The antibody Fv studied here covers a surface of helices, strands and loops on a Brucella/Ochrobactrum protein of the plasmid stabilization system family, where arginines and histidines lie among hydrophobic side chains. All structures and binding effects described below come from prediction, and none has been measured.

Target sequence: MTPFIRPAAQADLIEIGDYIAIDNPDRALSFIAEFKALIFSAIAVRPDSFPARPDLGEGLRVARHHRYLVFFTHNAERIEVLRILHGARDLQSILN

Starting Fv: VH: EVQLLESGGGLVQPGGSLRLSCAASGFTFSRFEMSWVRQAPGKGLEWVSAINDHRGKTYYADSVKGRFTISRDNSKNTLYLQMNSLRAEDTAVYYCVKERGDYDPEDDESRESWGRGTTVTVSS VL: QSVLTQPPSVSEAPGQRVTIACSGSSSKSVIFDLSWYQQLPGKAPTLLIYYEDERPSGVSDRFSGSKSGTSASLAISGLQSEDEADYYCAAIDVSKSIEVFGGGTKVTVL

A model of the two together, with the target as the first chain:
Amino acid sequence: MTPFIRPAAQADLIEIGDYIAIDNPDRALSFIAEFKALIFSAIAVRPDSFPARPDLGEGLRVARHHRYLVFFTHNAERIEVLRILHGARDLQSILN
Amino acid sequence: EVQLLESGGGLVQPGGSLRLSCAASGFTFSRFEMSWVRQAPGKGLEWVSAINDHRGKTYYADSVKGRFTISRDNSKNTLYLQMNSLRAEDTAVYYCVKERGDYDPEDDESRESWGRGTTVTVSS
Amino acid sequence: QSVLTQPPSVSEAPGQRVTIACSGSSSKSVIFDLSWYQQLPGKAPTLLIYYEDERPSGVSDRFSGSKSGTSASLAISGLQSEDEADYYCAAIDVSKSIEVFGGGTKVTVL
């Protein structure tokens, strides 16, 4: 099942890449590639192996990559990546 | 080796001001979020404030908002806490904290580290 | 209204296992990235556990973390006299974008 990355999560990836590229452009590219691998390989293949977080939102699951969190939903029809947020800085935005 | 050395503590009267400094070495200072955590005598730990890496966004506990200002000077590898309108309940040891790295797989530089603390006493 | 609640003290004999509970106290408080700290007498705290159950390099595997729902635990197996310390849980309070600490637990080795 191919995940759909919502526009907000696409913007999150761009922001993360831009942030890292200030100091390390090559690491920014490799770090973004790691997120894509997490989403299109690990989450796509075994979405239910990732922790559910109903306290953060109905149907919500989370996959961690370093201090970043990939928030996604999974149902019988599709997987949607909603946001990719820094664990200490951005989590409030997922509550609403 | 990561080192964090706090300074600027001392005795101050209520309503007074102090500026704490934390000299950092052994890591790329600009790449890491930094924070202050305090501990009142005989009490537990209380998070005070944090500041992002080179983007400089700041966060404060409700107990210090409007009175304390966290800042950093990346050219001097130094974290600051400007404390104004001090109260008796601000009496504590203040620790400088280097947070874990965000994306670097190299564990040694990316580890969370704490300084030894500097003591602030607010007393009449 | 502490967000994280810990027992004030626990004690156990050497070689035994002790657990320390850490509980979220409010249905509106969303707790994330729970960690555990050890503070030896007269020393600065040190990180023992992050992300609920991960150990930094150099931390003994006698320390383990776990989480179930809004409750978390630190376990110390093979209790030694060097383990006498205060232990704090900490987490992100997501609704306020701040870090919060529990009240701390004093571990006594009998």

Binder residues are marked HC (heavy chain) or LC (light chain) and numbered sequentially along each chain; unmarked residues belong to the target. Initially, HC gathers around Tyr19, Phe31, Arg67 and Arg89, while LC covers Arg53, Leu56, Arg64 and Leu91. Each mutant is compared with the template, the best design so far.

The first mutant is HC Arg100Tyr/Asp102Phe, in CDR-H3. HC Arg100 makes a backbone hydrogen bond to Arg67, while HC Asp102 pairs with Arg67 through both charge and backbone and hydrogen-bonds to Tyr19 and His86. The mutant underperforms in silico. The rings pack around His86, but the polar bonds disappear and the pose shifts, drawing HC Tyr103 off Ile20 and Arg27. The added bulk may be hard to accommodate.

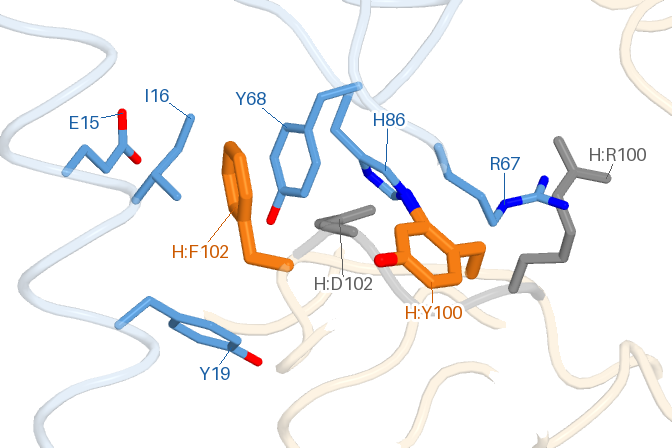
HC Arg100Tyr/Asp102Phe near target Tyr19, Arg67 and His86, with the old binder laid onto the new pose (old side chains gray, new orange, target residues blue). In every panel, a dashed line is a polar contact in that particular model; the text follows the consensus of the predictions, so the two can differ.

HC Glu33Tyr/LC Ser97Leu replaces a CDR-H1 salt bridge partner of Arg89 and a CDR-L3 serine that grazes Gln92. Predicted affinity falls sharply. No reliable pose emerges, so the loss of the charge pair is only a possible cause.

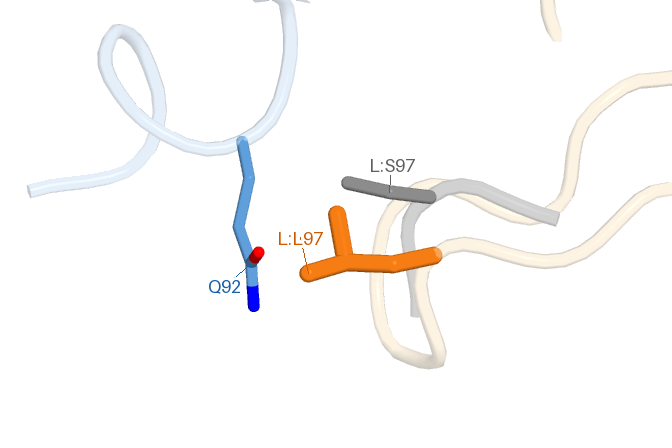
LC Ser97Leu and target Gln92, with the mutant laid onto the template's pose.

HC Pro105Glu alters a CDR-H3 residue at the fringe of Arg27 and His66. This mutant is predicted to bind better and becomes the template. The glutamate packs against His66 and hydrogen-bonds to it, and HC Glu33 gains a salt bridge to Arg67. A flexible acid plausibly suits this basic edge better than proline does.

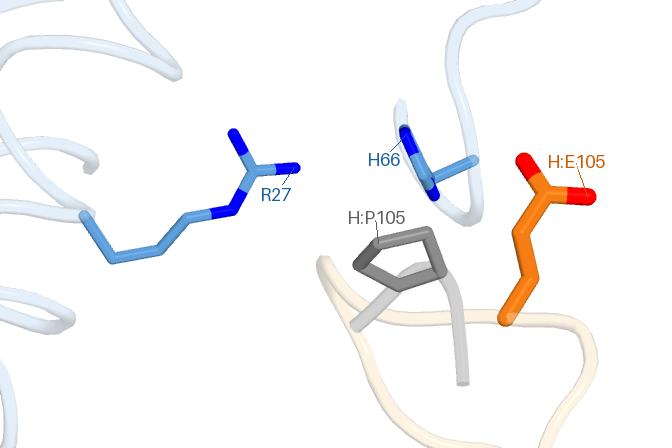
HC Pro105Glu beside target Arg27 and His66.

In HC Arg31Gln/Tyr59Arg, the CDR-H1 arginine lies loosely by Tyr19 and Asp23, and the CDR-H2 tyrosine rests on Arg89. The pair is predicted to bind worse. Both new residues make only glancing contact, and LC bonds to Arg64 are lost. A positive charge near Arg89 may be unfavorable, though the edits are not separated.

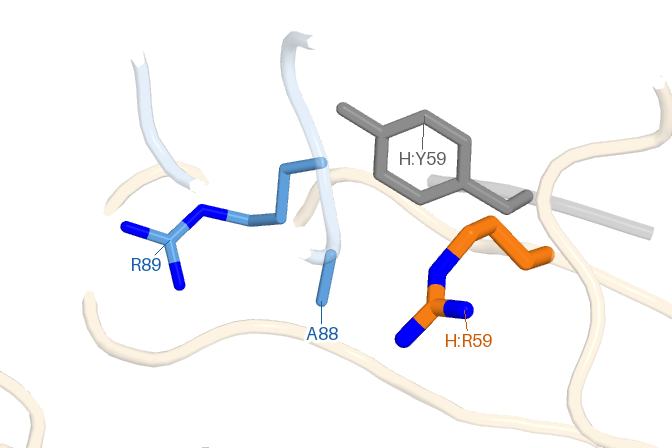
HC Tyr59Arg with target Ala88 and Arg89.

HC Asp102Ala removes the carboxylate that engages Tyr19, Arg67 and His86, from a residue that also touches Tyr68. Predicted affinity rises, and the edit is carried forward. Alanine keeps the backbone bond to Arg67 and packs on Arg67 and Tyr68, while HC Asp53 now hydrogen-bonds to Tyr19. A small side chain may fit here without the cost of burying a charge, which is also consistent with the earlier phenylalanine result.

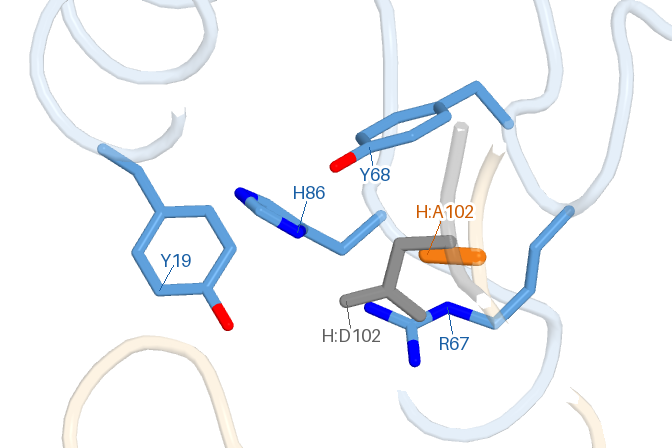
HC Asp102Ala among target Tyr19, Arg67, Tyr68 and His86.

LC Tyr51Asn changes a CDR-L2 residue that packs against and hydrogen-bonds to Arg64. It underperforms in silico by a wide margin. Asparagine retains both kinds of contact, so the local picture explains little. Elsewhere, HC Asp53 loses its salt bridge to Arg67, which HC Arg100 now approaches with a like charge. The ring may help position the whole Fv.

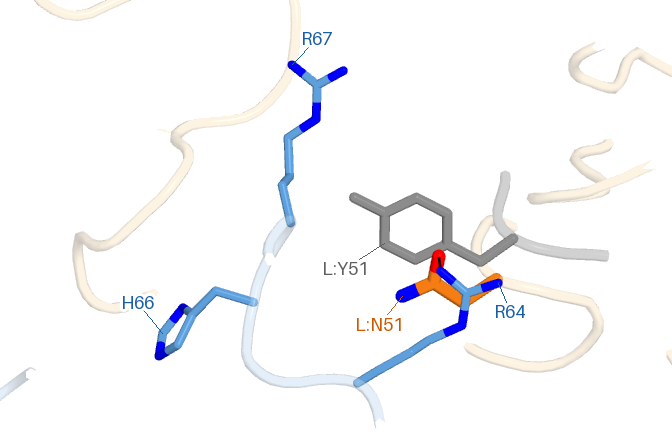
LC Tyr51Asn near target Arg64, His66 and Arg67.

HC Glu33Gln/Tyr103Trp neutralizes the partner of Arg89 and enlarges the CDR-H3 ring lying on Ile20, Phe31 and His66. Predicted affinity falls. Tryptophan reaches Tyr19 and Arg27 as well as Ile20 and Phe31, but glutamine leaves Arg89 for Arg67, and HC Asp104 loses its salt bridge to Arg27. The broader packing may not repay the lost charge pairs.

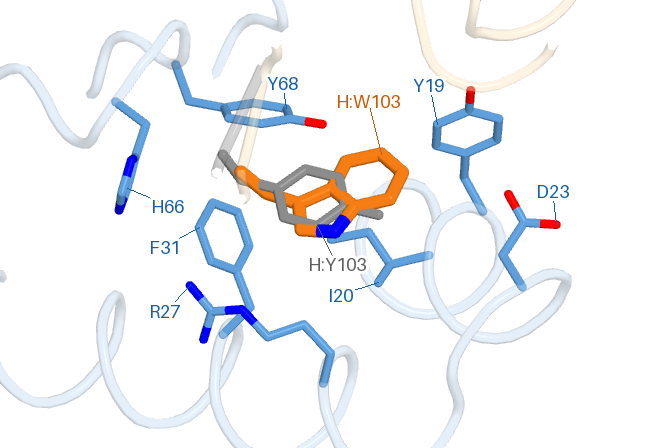
HC Tyr103Trp amid target Tyr19, Ile20, Arg27, Phe31 and His66.

HC Glu33Met changes, on its own, the residue that both packs on Arg89 and pairs with its charge. The mutant is predicted to bind far worse. Methionine preserves the packing but cannot form the salt bridge, and CDR-H3 contacts with His66 lapse. Since the tyrosine and glutamine mutants also fall behind, the negative charge is probably what matters.

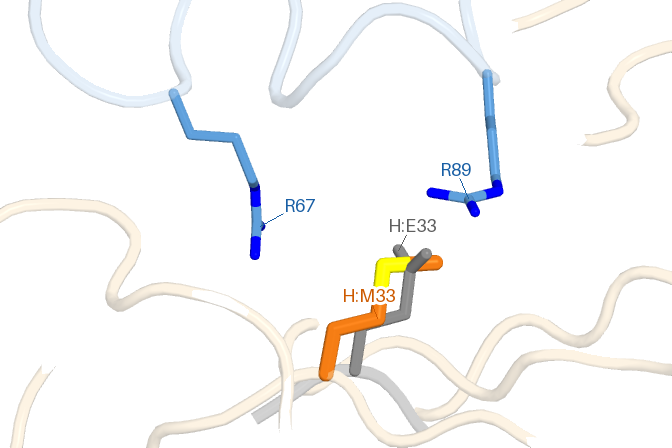
HC Glu33Met near target Arg67 and Arg89.

HC Tyr103, still on Ile20, Phe31 and His66, changes again in HC His54Phe/Tyr103Ile. The CDR-H2 histidine hydrogen-bonds to Glu15 and packs against it, Tyr19 and His86. The mutant outperforms in silico, and both edits enter the template. Each new residue keeps its predecessor's packing partners, although the Glu15 hydrogen bond goes. HC Glu105 gives up its bond to His66 and takes over Arg27 from HC Asp104, whose backbone now bonds to His66. Nonpolar side chains may suit these patches better, but neither edit can be credited alone.

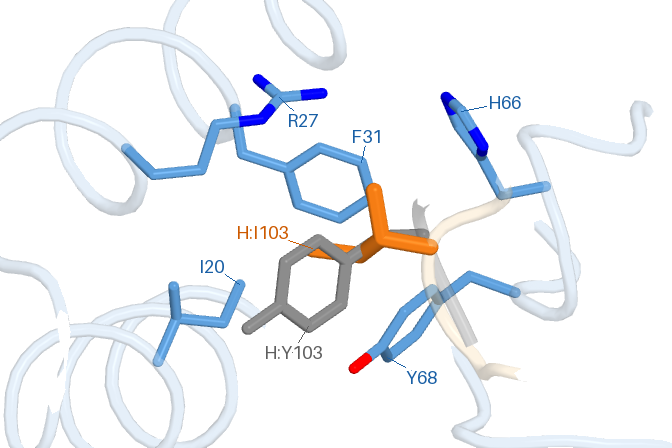
HC Tyr103Ile with target Ile20, Arg27, Phe31, His66 and Tyr68.

HC Ile103Tyr/LC Phe32Leu restores the tyrosine at the Ile20 and Phe31 patch and shrinks a CDR-L1 ring that touches Arg53, Leu56, Val62, Leu69, Ala88 and Leu91. Predicted affinity falls steeply. Tyrosine still covers its patch, whereas leucine reaches only Arg53 and Ala88. An underfilled hydrophobic pocket is a likely cause, though the reversion may contribute.

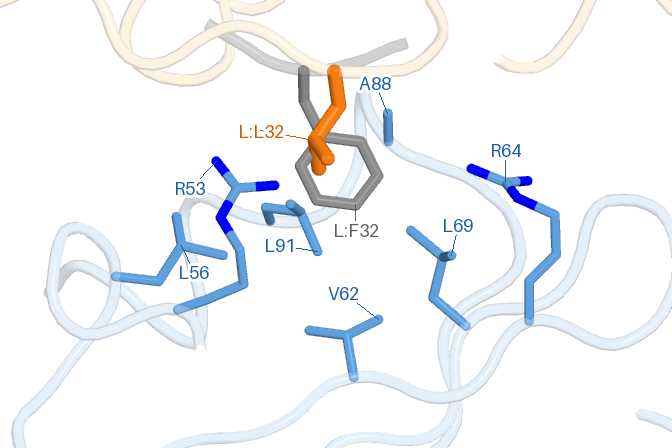
LC Phe32Leu among target Arg53, Leu56, Val62, Leu69, Ala88 and Leu91.

HC Arg100Leu replaces a residue that now only skims Arg67. The mutant underperforms in silico. Leucine is equally peripheral, but HC Ala102 loses its backbone bond to Arg67 and HC Ile103 leaves His66. The arginine may support the shape of the loop.

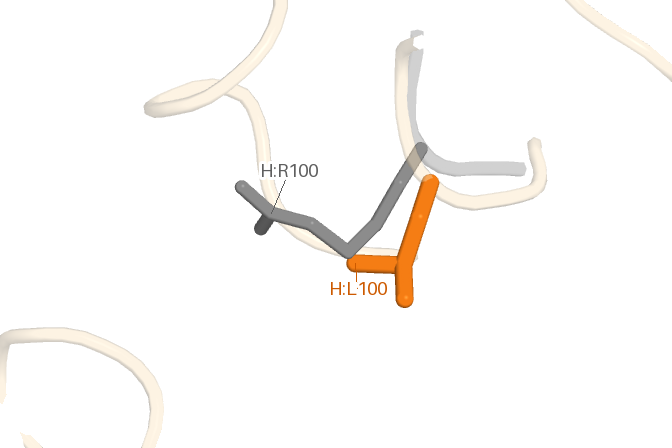
HC Arg100Leu, with no target residue close enough to be drawn.

LC Val30Thr/Ser97Ile alters a CDR-L1 valine resting on Asp55 and Leu56, and the serine that now hydrogen-bonds to Gln92 and the Arg89 backbone. It is predicted to bind much worse. The Fv adopts a different pose, with threonine lacking stable contact and isoleucine lying on Arg67 and Gly87. Losing either the nonpolar contact or the serine hydroxyl could be responsible.

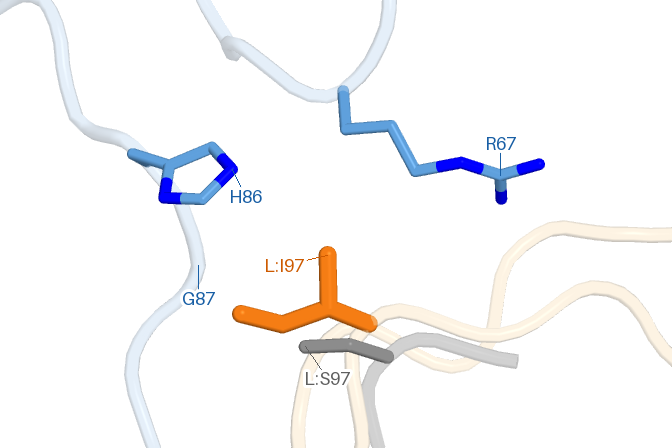
LC Ser97Ile near target Arg67, His86 and Gly87, with the old binder laid onto the new pose.

HC Gly101Val adds a branched side chain where CDR-H3 brushes Arg67. The fall in predicted affinity is large. Valine gains no real contact, while HC Ile103 comes away from Phe31 and His66. Glycine probably permits a backbone conformation that valine resists.

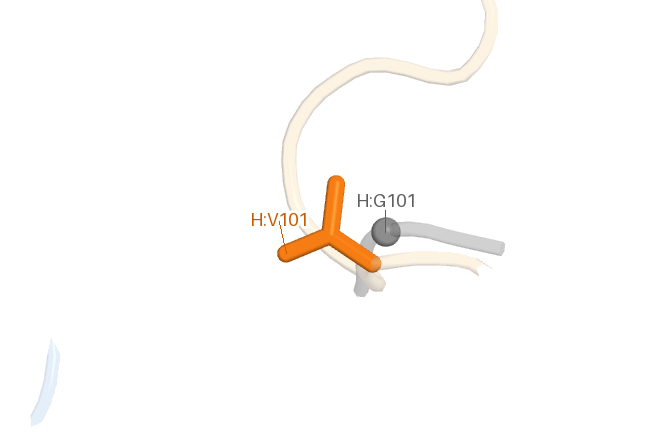
HC Gly101Val, shown without target residues because none is near enough.

HC Arg31Ile replaces a residue that in this template packs on Tyr19 and Asp23, bonding to the backbone of the former and the charge of the latter. The mutant is predicted to bind worse. Isoleucine scarcely reaches either, suggesting that this site needs length and positive charge, which glutamine also fails to combine.

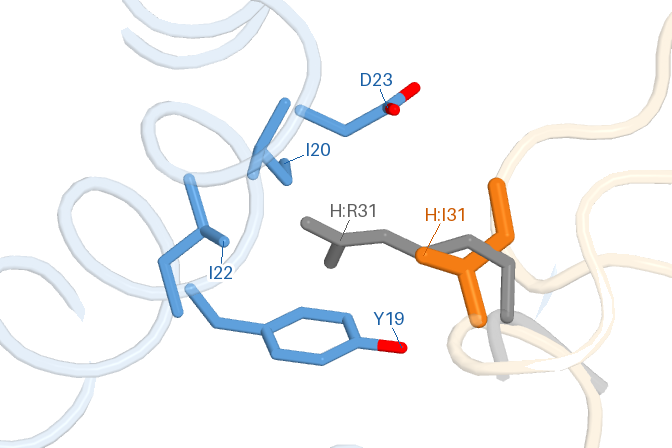
HC Arg31Ile by target Tyr19, Ile20, Ile22 and Asp23.

HC Asp104Ser changes the CDR-H3 residue whose backbone bonds to His66. It underperforms in silico. Serine makes no lasting target contact. Since the lost bond involves the backbone, the aspartate side chain may act indirectly by holding the loop in place.

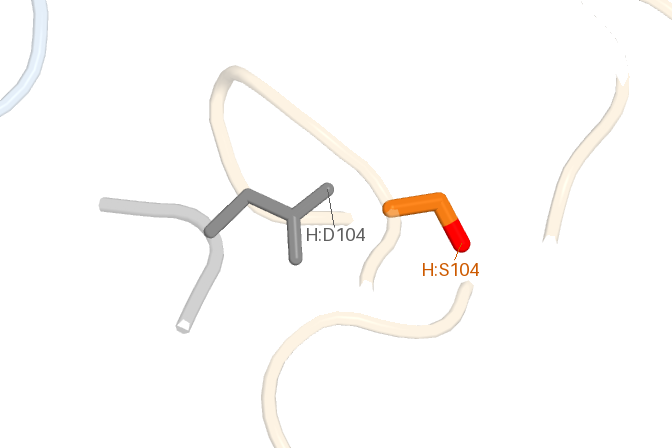
HC Asp104Ser, with the old binder laid onto the new pose and no target residue near enough to draw.

The best design overall is therefore HC His54Phe/Asp102Ala/Tyr103Ile/Pro105Glu, with LC unchanged. It is predicted to bind far better than the starting Fv, and its interface is modelled with confidence.

Final Fv: VH: EVQLLESGGGLVQPGGSLRLSCAASGFTFSRFEMSWVRQAPGKGLEWVSAINDFRGKTYYADSVKGRFTISRDNSKNTLYLQMNSLRAEDTAVYYCVKERGAIDEEDDESRESWGRGTTVTVSS VL: QSVLTQPPSVSEAPGQRVTIACSGSSSKSVIFDLSWYQQLPGKAPTLLIYYEDERPSGVSDRFSGSKSGTSASLAISGLQSEDEADYYCAAIDVSKSIEVFGGGTKVTVL

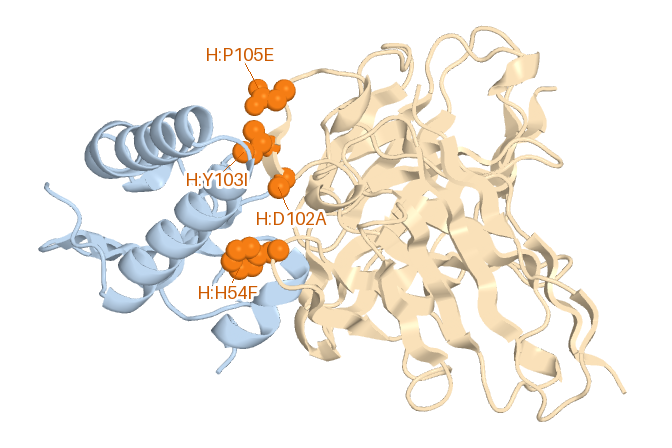
The final complex, with the target pale blue, the binder pale orange and side chains that differ from the start as orange spheres.

Against this target, the predictions favor acids facing the arginines, notably HC Glu33 at Arg89 and HC Glu105 near Arg27 and His66, together with the long, basic HC Arg31 at Asp23. They favor aromatic LC Phe32 in the Leu56, Val62, Leu69 and Leu91 pocket, and LC Tyr51 against Arg64. Nonpolar HC Phe54 by Tyr19 and HC Ile103 on Ile20 and Phe31 are favored as a pair. Beside Arg67, the preference is for small residues, HC Gly101 and HC Ala102, with HC Arg100 and HC Asp104 retained nearby. The changes to avoid, on this computed evidence, are neutralizing the partner of Arg89, shrinking the LC rings, crowding the CDR-H3 backbone and, less certainly, replacing LC Ser97 with a bulky hydrophobic residue.